The target is the Mth938 domain-containing protein: MTSPEIASLSWGQMKVKGSNTTYKDCKVWPGGSRTWDWRETGTEHSPGVQPADVKEVVEKGVQTLVIGRGMSEALKVPSSTVEYLKKHGIDVRVLQTEQAVKEYNALVAQGVRVGGVFHSTC

The starting antibody Fv, with each chain numbered sequentially (H: marks heavy-chain residues, L: light-chain residues, and target residues have no prefix): VH: EVQLVQSGAEVKKPGESLKISCKGSGYRFKLFLIGWVRQMPGKGLEWMGLIDPIFSTTEYSPSFQGQVTISADKSITTAYLQWSSLKASDTAMYYCARELGPNQKEGTSWGQGTLVTVSS VL: DIVMTQTPLSSPVTLGQPASISCRSSQSLYNEDLGYVLSWLQQRPGQPPRLLIYEVSKRASGVPDRFSGSGAGTDFTLKISRVEAEDVGVYYCMQLLEEPYTFGGGTKVEIK

Structure prediction before any mutation:
């Protein structure tokens, strides 16, 4: 199973190659993608991305996880989430979402088992 | 204030090329899709396609695939619609629109339109 | 392609009276993230289109509250509670769920 390429990005809209769904908030992993529904975990912009938000992607078996924290970087990524990923041996990249998508696609092109969670608005 | 300013009206003959423009201002141009919409005289609206300025990727309605080229130049915040060889049936009003896509919370802004007339 | 069917074709209305426009899609317009991705546009004579309503019922900035949208699944309605002279024009529904994005055929609202 290979990581799917992110095919497009604009404010509040993302497409993942091989998926017919347009996402506002998106999880991706080797072999799949789905909506990142903040209601499942109770996530808000502050305190930000929780370990529960990335757990599903981690369980799919990734070497690297990219977090897109918004086009305006309004989504916080607390140290607890970064430490959770490090404890699972995962190389974490936290970036503004345009930069995050470019980094993610570069890793896909290198054949890395990369996953991500991306916020495409603030 | 978000503004989309399109190039002026064009009168052309069949077989001529044409490139019309849509210049955006008052927002971060690359963050928003630009769509193109055709309105033939006395008719409704037709989605032609869009461009994602971040990726410089385009999507076309099947009815327009191979008929026009959509492009953008981020350095001058401008999108383009281009024909290599115009036909009389290309006579129409052409609109660009920012954020003509699934998420319209930030609002869709429309250009004023470019009338293209193609006649011998 | 998702087909959008709009009725009526023409809606002549006495000034100050309500107007109602129906739009039906050939399949559900539901998006898990955004809800029903159905918009309404207004095009006044000689002007570009203008977004009125997005996500079925949400008014765009600057749109008067006499415009309201409702619906779910494949069946959607735009209502104007009291038609004013400035409301004359053509109204389009549009689905933005799947490319190619498609419009209804339009409804001309005019004062009789």
């Amino acid at each position: 199973m290979t990581s799917p390429e992110i095919a497009s990005l604009s404010w509040g809209q993302m497409k993942v190659k091989g998926s017919n769904t347009t996402y506002k908030d998106c999880k991706v992993w080797p072999g799949g993608s789905r909506t990142w529904d903040w209601r499942e975990t109770g996530t808000e912009h502050s305190p930000g991305v929780q370990p529960a938000d990335v757990k599903e992607v981690v369980e799919k078996g990734v070497q690297t996880l990219v977090i897109g924290r918004g086009m305006s970087e309004a989504l916080k990524v607390p140290s607890s989430t970064v430490e959770y990923l490090k404890k699972h041996g995962i190389d974490v990249r936290v970036l503004q979402t345009e930069q995050a998508v470019k980094e993610y696609n570069a890793l896909v092109a290198q054949g890395v088992r990369v996953g991500g969670v991306f916020h495409s608005t603030c | 204030e978000v503004q989309l300013v399109q190039s002026g009206a064009e009168v052309k003959k069949p077989g001529e090329s044409l490139k019309i423009s849509c210049k955006g201002s008052g927002y971060r141009f690359k963050l928003f899709l630009i769509g193109w919409v055709r309105q033939m005289p006395g008719k409704g609206l037709e989605w032609m396609g869009l461009i994602d300025p971040i990726f410089s990727t385009t999507e076309y309605s099947p009815s327009f695939q191979g008929q026009v080229t959509i492009s953008a130049d981020k350095s001058i915040t401008t999108a383009y619609l281009q024909w290599s060889s115009l036909k009389a049936s290309d006579t129409a009003m052409y609109y660009c629109a920012r954020e003509l896509g699934p998420n319209q919370k930030e609002g869709t802004s429309w250009g004023q339109g470019t009338l293209v007339t193609v006649s011998s | 392609d998702i087909v959008m069917t709009q009725t009526p074709l023409s809606s002549p209305v006495t000034l100050g009276q309500p107007a109602s426009i129906s739009c039906r899609s050939s399949q559900s317009l539901y998006n898990e993230d955004l809800g029903y991705v159905l918009s309404w546009l207004q095009q006044r004579p000689g002007q570009p289109p203008r977004l009125l309503i997005y996500e079925v019922s949400k008014r765009a900035s600057g749109v008067p509250d006499r415009f309201s949208g409702s619906g779910a699944g494949t069946d959607f309605t735009l209502k104007i509670s009291r038609v004013e002279a400035e409301d004359v024009g053509v109204y389009y529904c549009m689905q933005l769920l799947e490319e190619p994005y498609t419009f209804g055929g339009g409804t001309k609202v005019e004062i009789k």

All structures and outcomes here are computed predictions rather than measurements.

The first candidate changes H:glutamate 106 to aspartate, which is predicted to be strongly detrimental to binding. In the starting design, H:Glu106 of CDR-H3 lies against target Trp11. Aspartate keeps the charge but is one methylene shorter, so it may fail to reach the indole ring, although the variant gives no reliable pose to confirm this.

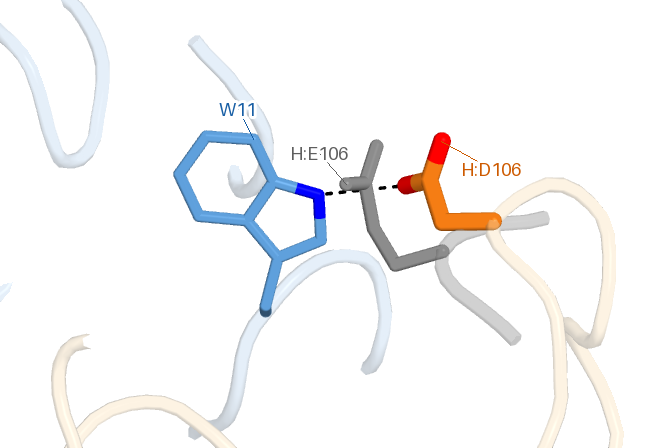
H:glutamate 106 to aspartate beside target Trp11, with the old side chain in gray, the new one in orange and the target in blue. In every panel, a dashed line is a polar contact in that particular model; the text goes by what most predictions agree on, which may be fewer bonds.

With H:proline 102 to asparagine, the binder is expected to bind less tightly than the current lead, still the starting design. H:Pro102 in CDR-H3 rests against Gln13 and Thr22, whereas the asparagine variant cannot be placed with confidence. The rigid proline ring may help hold the loop in a shape that fits this surface.

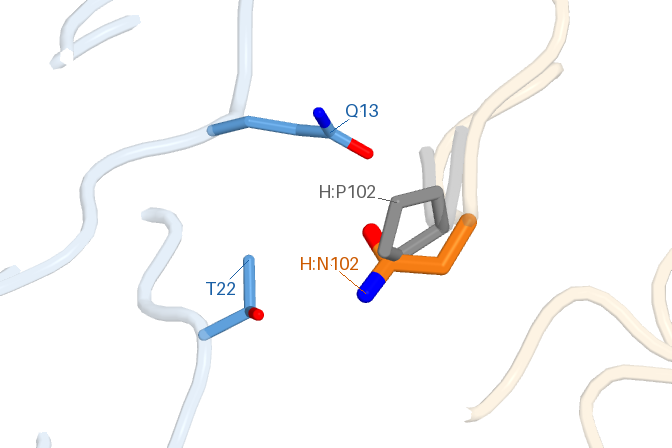
H:proline 102 to asparagine, with target Gln13 and Thr22.

Following the edit of H:isoleucine 54 to leucine, predicted binding is greatly reduced. H:Ile54 in CDR-H2 contacts Leu9 and the helix residue Glu98, and its replacement leaves the binding mode uncertain. The two side chains are hydrophobic isomers, so the loss suggests that the position of the branch matters here.

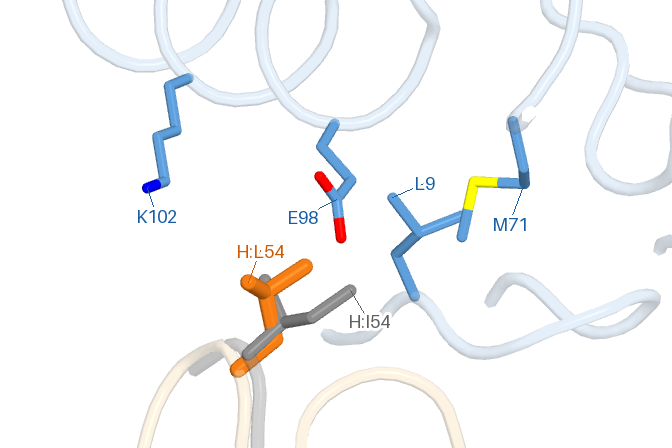
H:isoleucine 54 to leucine, with target Leu9, Met71, Glu98 and Lys102.

Modelled binding with H:phenylalanine 32 to methionine worsens sharply. H:Phe32 in CDR-H1 sits against Trp11, and no dependable complex emerges for the variant. A flexible thioether is probably a poor substitute for a flat aromatic ring next to the indole.

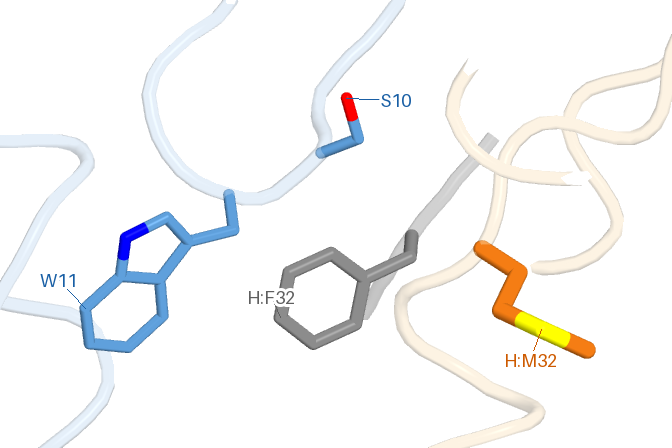
H:phenylalanine 32 to methionine, with target Ser10 and Trp11.

Once H:leucine 31 is changed to isoleucine, the binder is predicted to grip the target about as tightly as the current lead does. Either residue at this CDR-H1 position touches Trp11 and forms a backbone-to-backbone hydrogen bond with it, an interaction that needs no particular side chain. Isoleucine also reaches Met71, and L:Glu32 meets Thr35, but these additions bring no clear benefit and the edit is not kept.

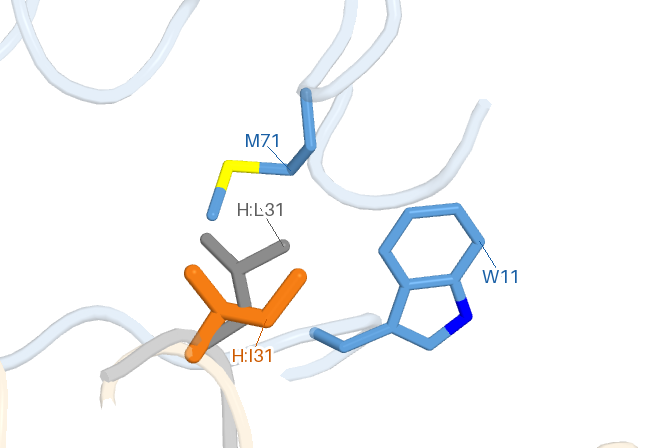
H:leucine 31 to isoleucine, with target Trp11 and Met71.

Applied together, H:leucine 31 to isoleucine and H:phenylalanine 55 to alanine are predicted to be highly detrimental to binding. In the current lead, H:Phe55 of CDR-H2 covers Ala7, Ser8 and Leu9 on a strand and Val101 on a helix. The variant has no trustworthy pose. Because the isoleucine edit is neutral alone, the likely cause is alanine, whose methyl group is too small to span that patch.

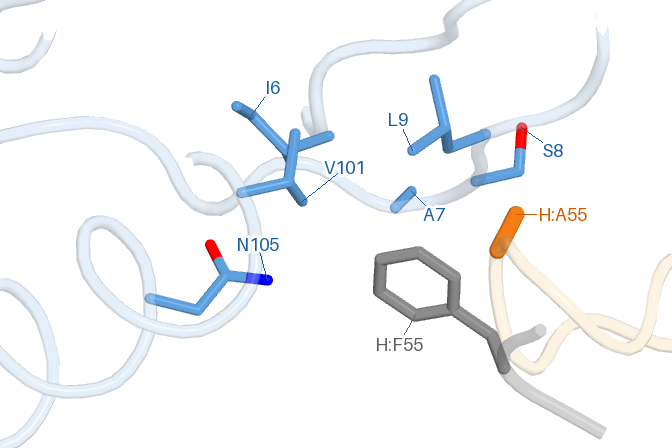
H:phenylalanine 55 to alanine, laid onto the earlier design's pose, with target Ala7, Ser8, Leu9 and Val101.

With H:arginine 28 to alanine, the binder is expected to bind about as tightly as before. H:Arg28 in CDR-H1 only grazes Met71 and Ser72, and alanine makes no lasting contact, while H:Thr57 gains a hydrogen bond to the Ala7 backbone. The arginine appears to contribute little, and the starting design remains the current lead.

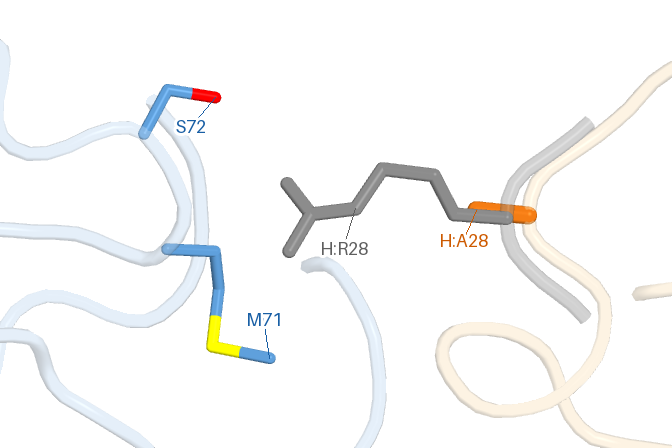
H:arginine 28 to alanine, with target Met71 and Ser72.

Following the edit of H:leucine 33 to phenylalanine, computed binding is much reduced. H:Leu33 in CDR-H1 fits against Ser10 on the target strand. The larger ring may crowd this close approach, though the variant's placement is too uncertain to show a clash.

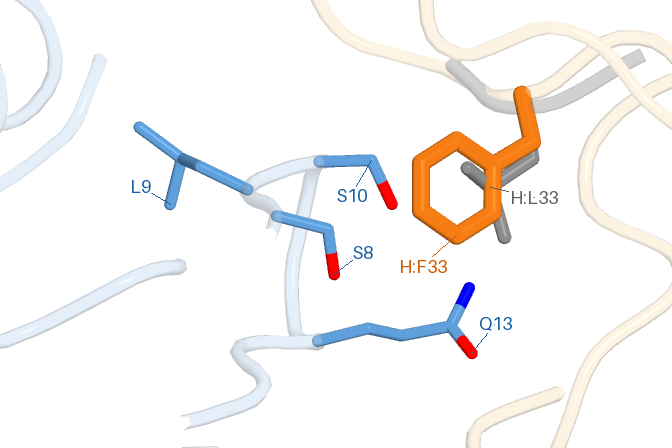
H:leucine 33 to phenylalanine, with target Ser8, Leu9, Ser10 and Gln13.

Predicted binding with L:leucine 34 to phenylalanine improves greatly. Leucine at this CDR-L1 position touches only Lys24, whereas phenylalanine extends across Thr22, Tyr23 and Lys24. Nearby, L:Glu32 meets Thr35, and L:Asp33 gains contact with Tyr23 while losing its hydrogen bond to the Asp25 backbone. H:Asn103 adds a backbone hydrogen bond to Gln13. The broad ring probably seats the binder more fully on this target loop, and the candidate becomes the current lead.

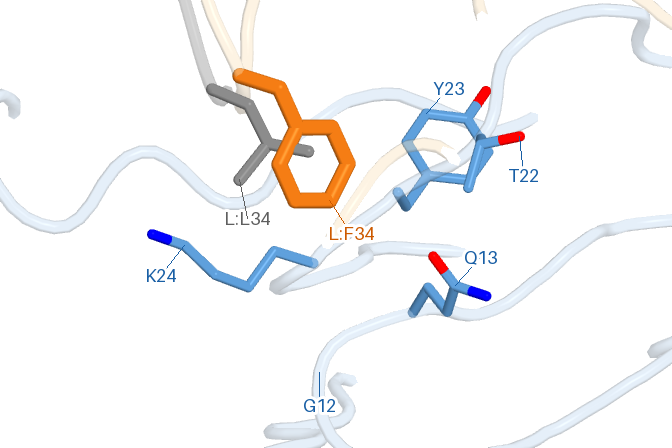
L:leucine 34 to phenylalanine, with target Thr22, Tyr23 and Lys24.

Once H:phenylalanine 55 is changed to leucine and H:glutamate 99 to tyrosine, the binder is expected to grip the target more tightly than the current lead does. H:Leu55 keeps the contacts with Ser8 and Val101, gives up Leu9, and adds Ile6 and Lys102, suggesting that a sizeable aliphatic group can stand in for the ring. In CDR-H3, H:Glu99 has no stable contact, but H:Tyr99 lies against Trp11 and hydrogen-bonds to its backbone. Elsewhere, H:Thr57 bonds to the Ala7 backbone, and framework H:Lys74 comes near the like-charged Lys102. Neither edit can be credited alone, and both are carried forward.

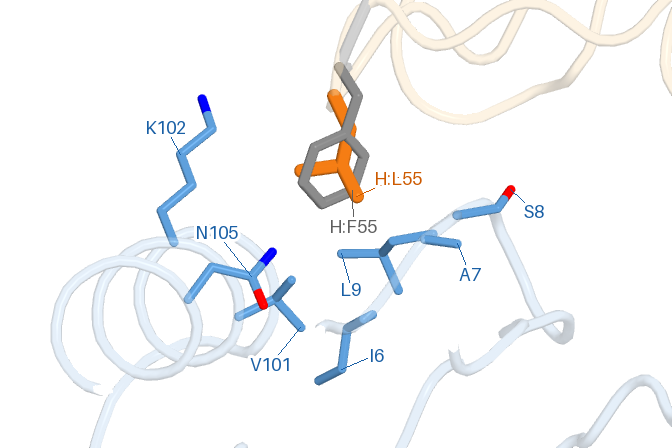
H:phenylalanine 55 to leucine, with target Ile6, Ser8, Leu9, Val101 and Lys102.

Applied to this binder, L:valine 56 to alanine is predicted to be neutral for binding. Neither side chain at this CDR-L2 position engages the target consistently, which fits the lack of effect. The current lead is unchanged.

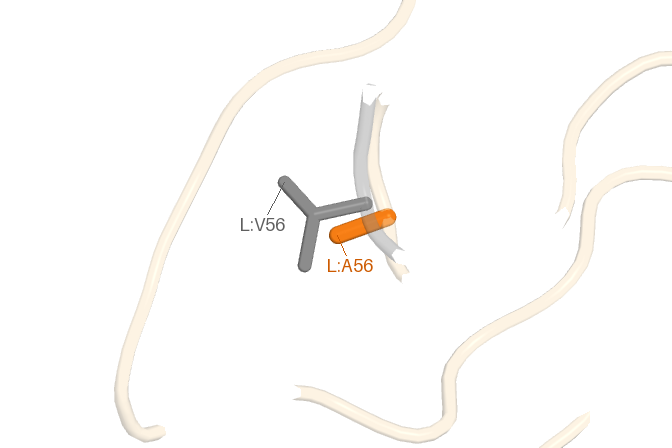
L:valine 56 to alanine, with no target residue close enough to be drawn.

With H:tyrosine 99 to glycine and L:valine 56 to alanine, the binder is expected to bind more tightly. Glycine gives up both of the tyrosine's interactions with Trp11, and L:Ala56 remains out of contact, so the contacts do not explain the gain. Since the alanine edit is neutral alone, glycine is the likelier contributor, perhaps by letting CDR-H3 adopt a less strained shape. Both edits enter the current lead.

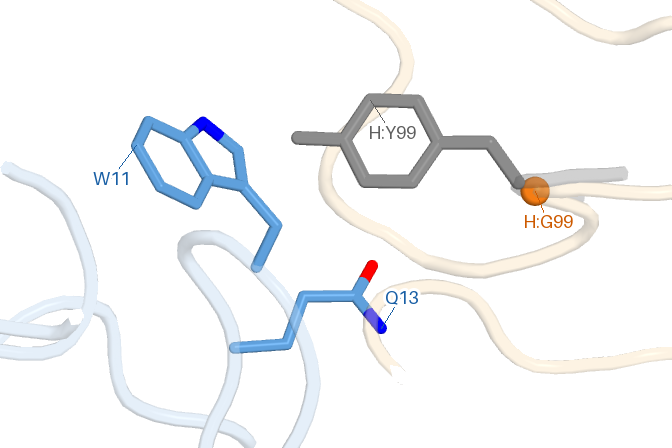
H:tyrosine 99 to glycine, with target Trp11 and Gln13.

Following the edits of H:leucine 31 to methionine and H:isoleucine 54 to threonine, predicted binding is greatly reduced. H:Met31 preserves the interactions with Trp11 and also reaches Met71. H:Thr54 still touches Glu98 but loses Leu9, and H:Lys30 no longer nestles against Glu98. A smaller, polar residue beside Leu9 is a plausible cause, although the two edits are not tested separately. Neither is kept.

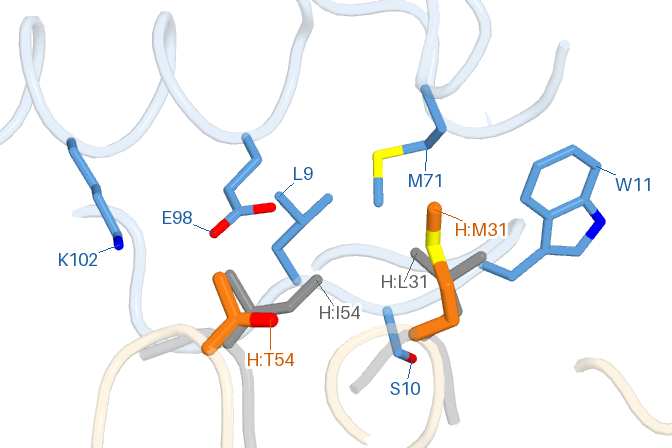
H:isoleucine 54 to threonine and H:leucine 31 to methionine, with target Leu9, Trp11, Met71 and Glu98.

Modelled binding with H:isoleucine 54 to methionine and H:threonine 57 to glutamate worsens. H:Met54 retains Leu9 and Glu98 and adds Met71. Also in CDR-H2, H:Glu57 loses the threonine's hydrogen bond to the Ala7 backbone and brings a negative charge near Glu5, while H:Lys74 is no longer close to Lys102. The lost bond, the new repulsion or methionine's unbranched shape could each contribute, and the current lead stands.

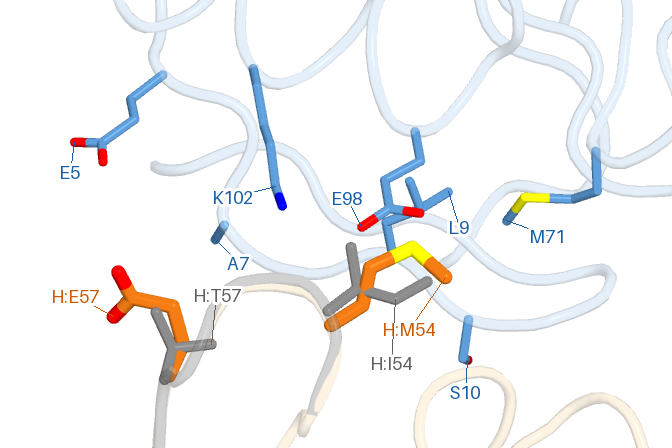
H:isoleucine 54 to methionine and H:threonine 57 to glutamate, with target Glu5, Ala7, Leu9, Met71 and Glu98.

The best design in the series differs from the start by H:phenylalanine 55 to leucine, H:glutamate 99 to glycine, L:leucine 34 to phenylalanine and L:valine 56 to alanine. It has a confidently modelled interface and is predicted to bind far better than the starting design.

Its sequence is: VH: EVQLVQSGAEVKKPGESLKISCKGSGYRFKLFLIGWVRQMPGKGLEWMGLIDPILSTTEYSPSFQGQVTISADKSITTAYLQWSSLKASDTAMYYCARGLGPNQKEGTSWGQGTLVTVSS VL: DIVMTQTPLSSPVTLGQPASISCRSSQSLYNEDFGYVLSWLQQRPGQPPRLLIYEASKRASGVPDRFSGSGAGTDFTLKISRVEAEDVGVYYCMQLLEEPYTFGGGTKVEIK

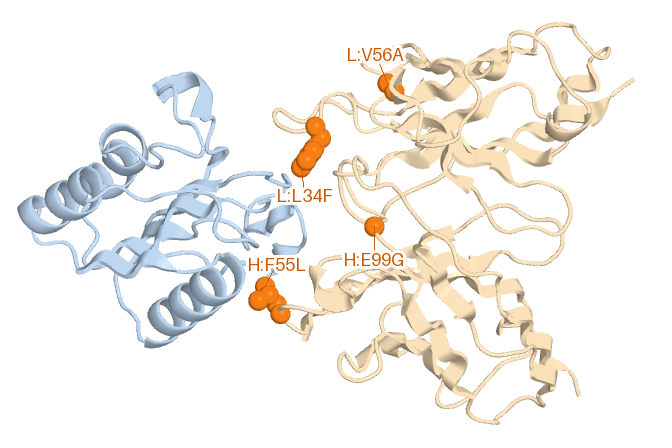
The whole final complex, with the target in pale blue, the binder in pale orange and the side chains that differ from the start as orange spheres.

The predictions favor a binder that surrounds Trp11 and covers the surfaces on either side. At Trp11, they favor aromatic H:Phe32 and a backbone hydrogen bond from H:Leu31, where isoleucine also serves. Along the adjoining strand and helix, they favor closely fitted hydrophobic groups: H:Leu33, beta-branched H:Ile54, and leucine or phenylalanine at H:55. On the loop from Thr22 to Lys24, aromatic L:Phe34 gives the clearest single gain, with rigid H:Pro102 also meeting Thr22. Glycine appears to suit H:99 without touching the target.

In the best model, H:Asp52, H:Thr57, H:Asn103, L:Asn31 and L:Asp33 hydrogen-bond to the target backbone, and salt bridges join H:Lys30 to Glu98 and L:Glu99 to Lys15, although none of these is tested alone. The predictions argue against a bulky ring at H:33, loss of the ring at H:32 or H:102, a very small residue at H:55, a shorter acid at H:106 and even a conservative replacement of H:Ile54. More tentatively, they disfavor a negative charge near Glu5.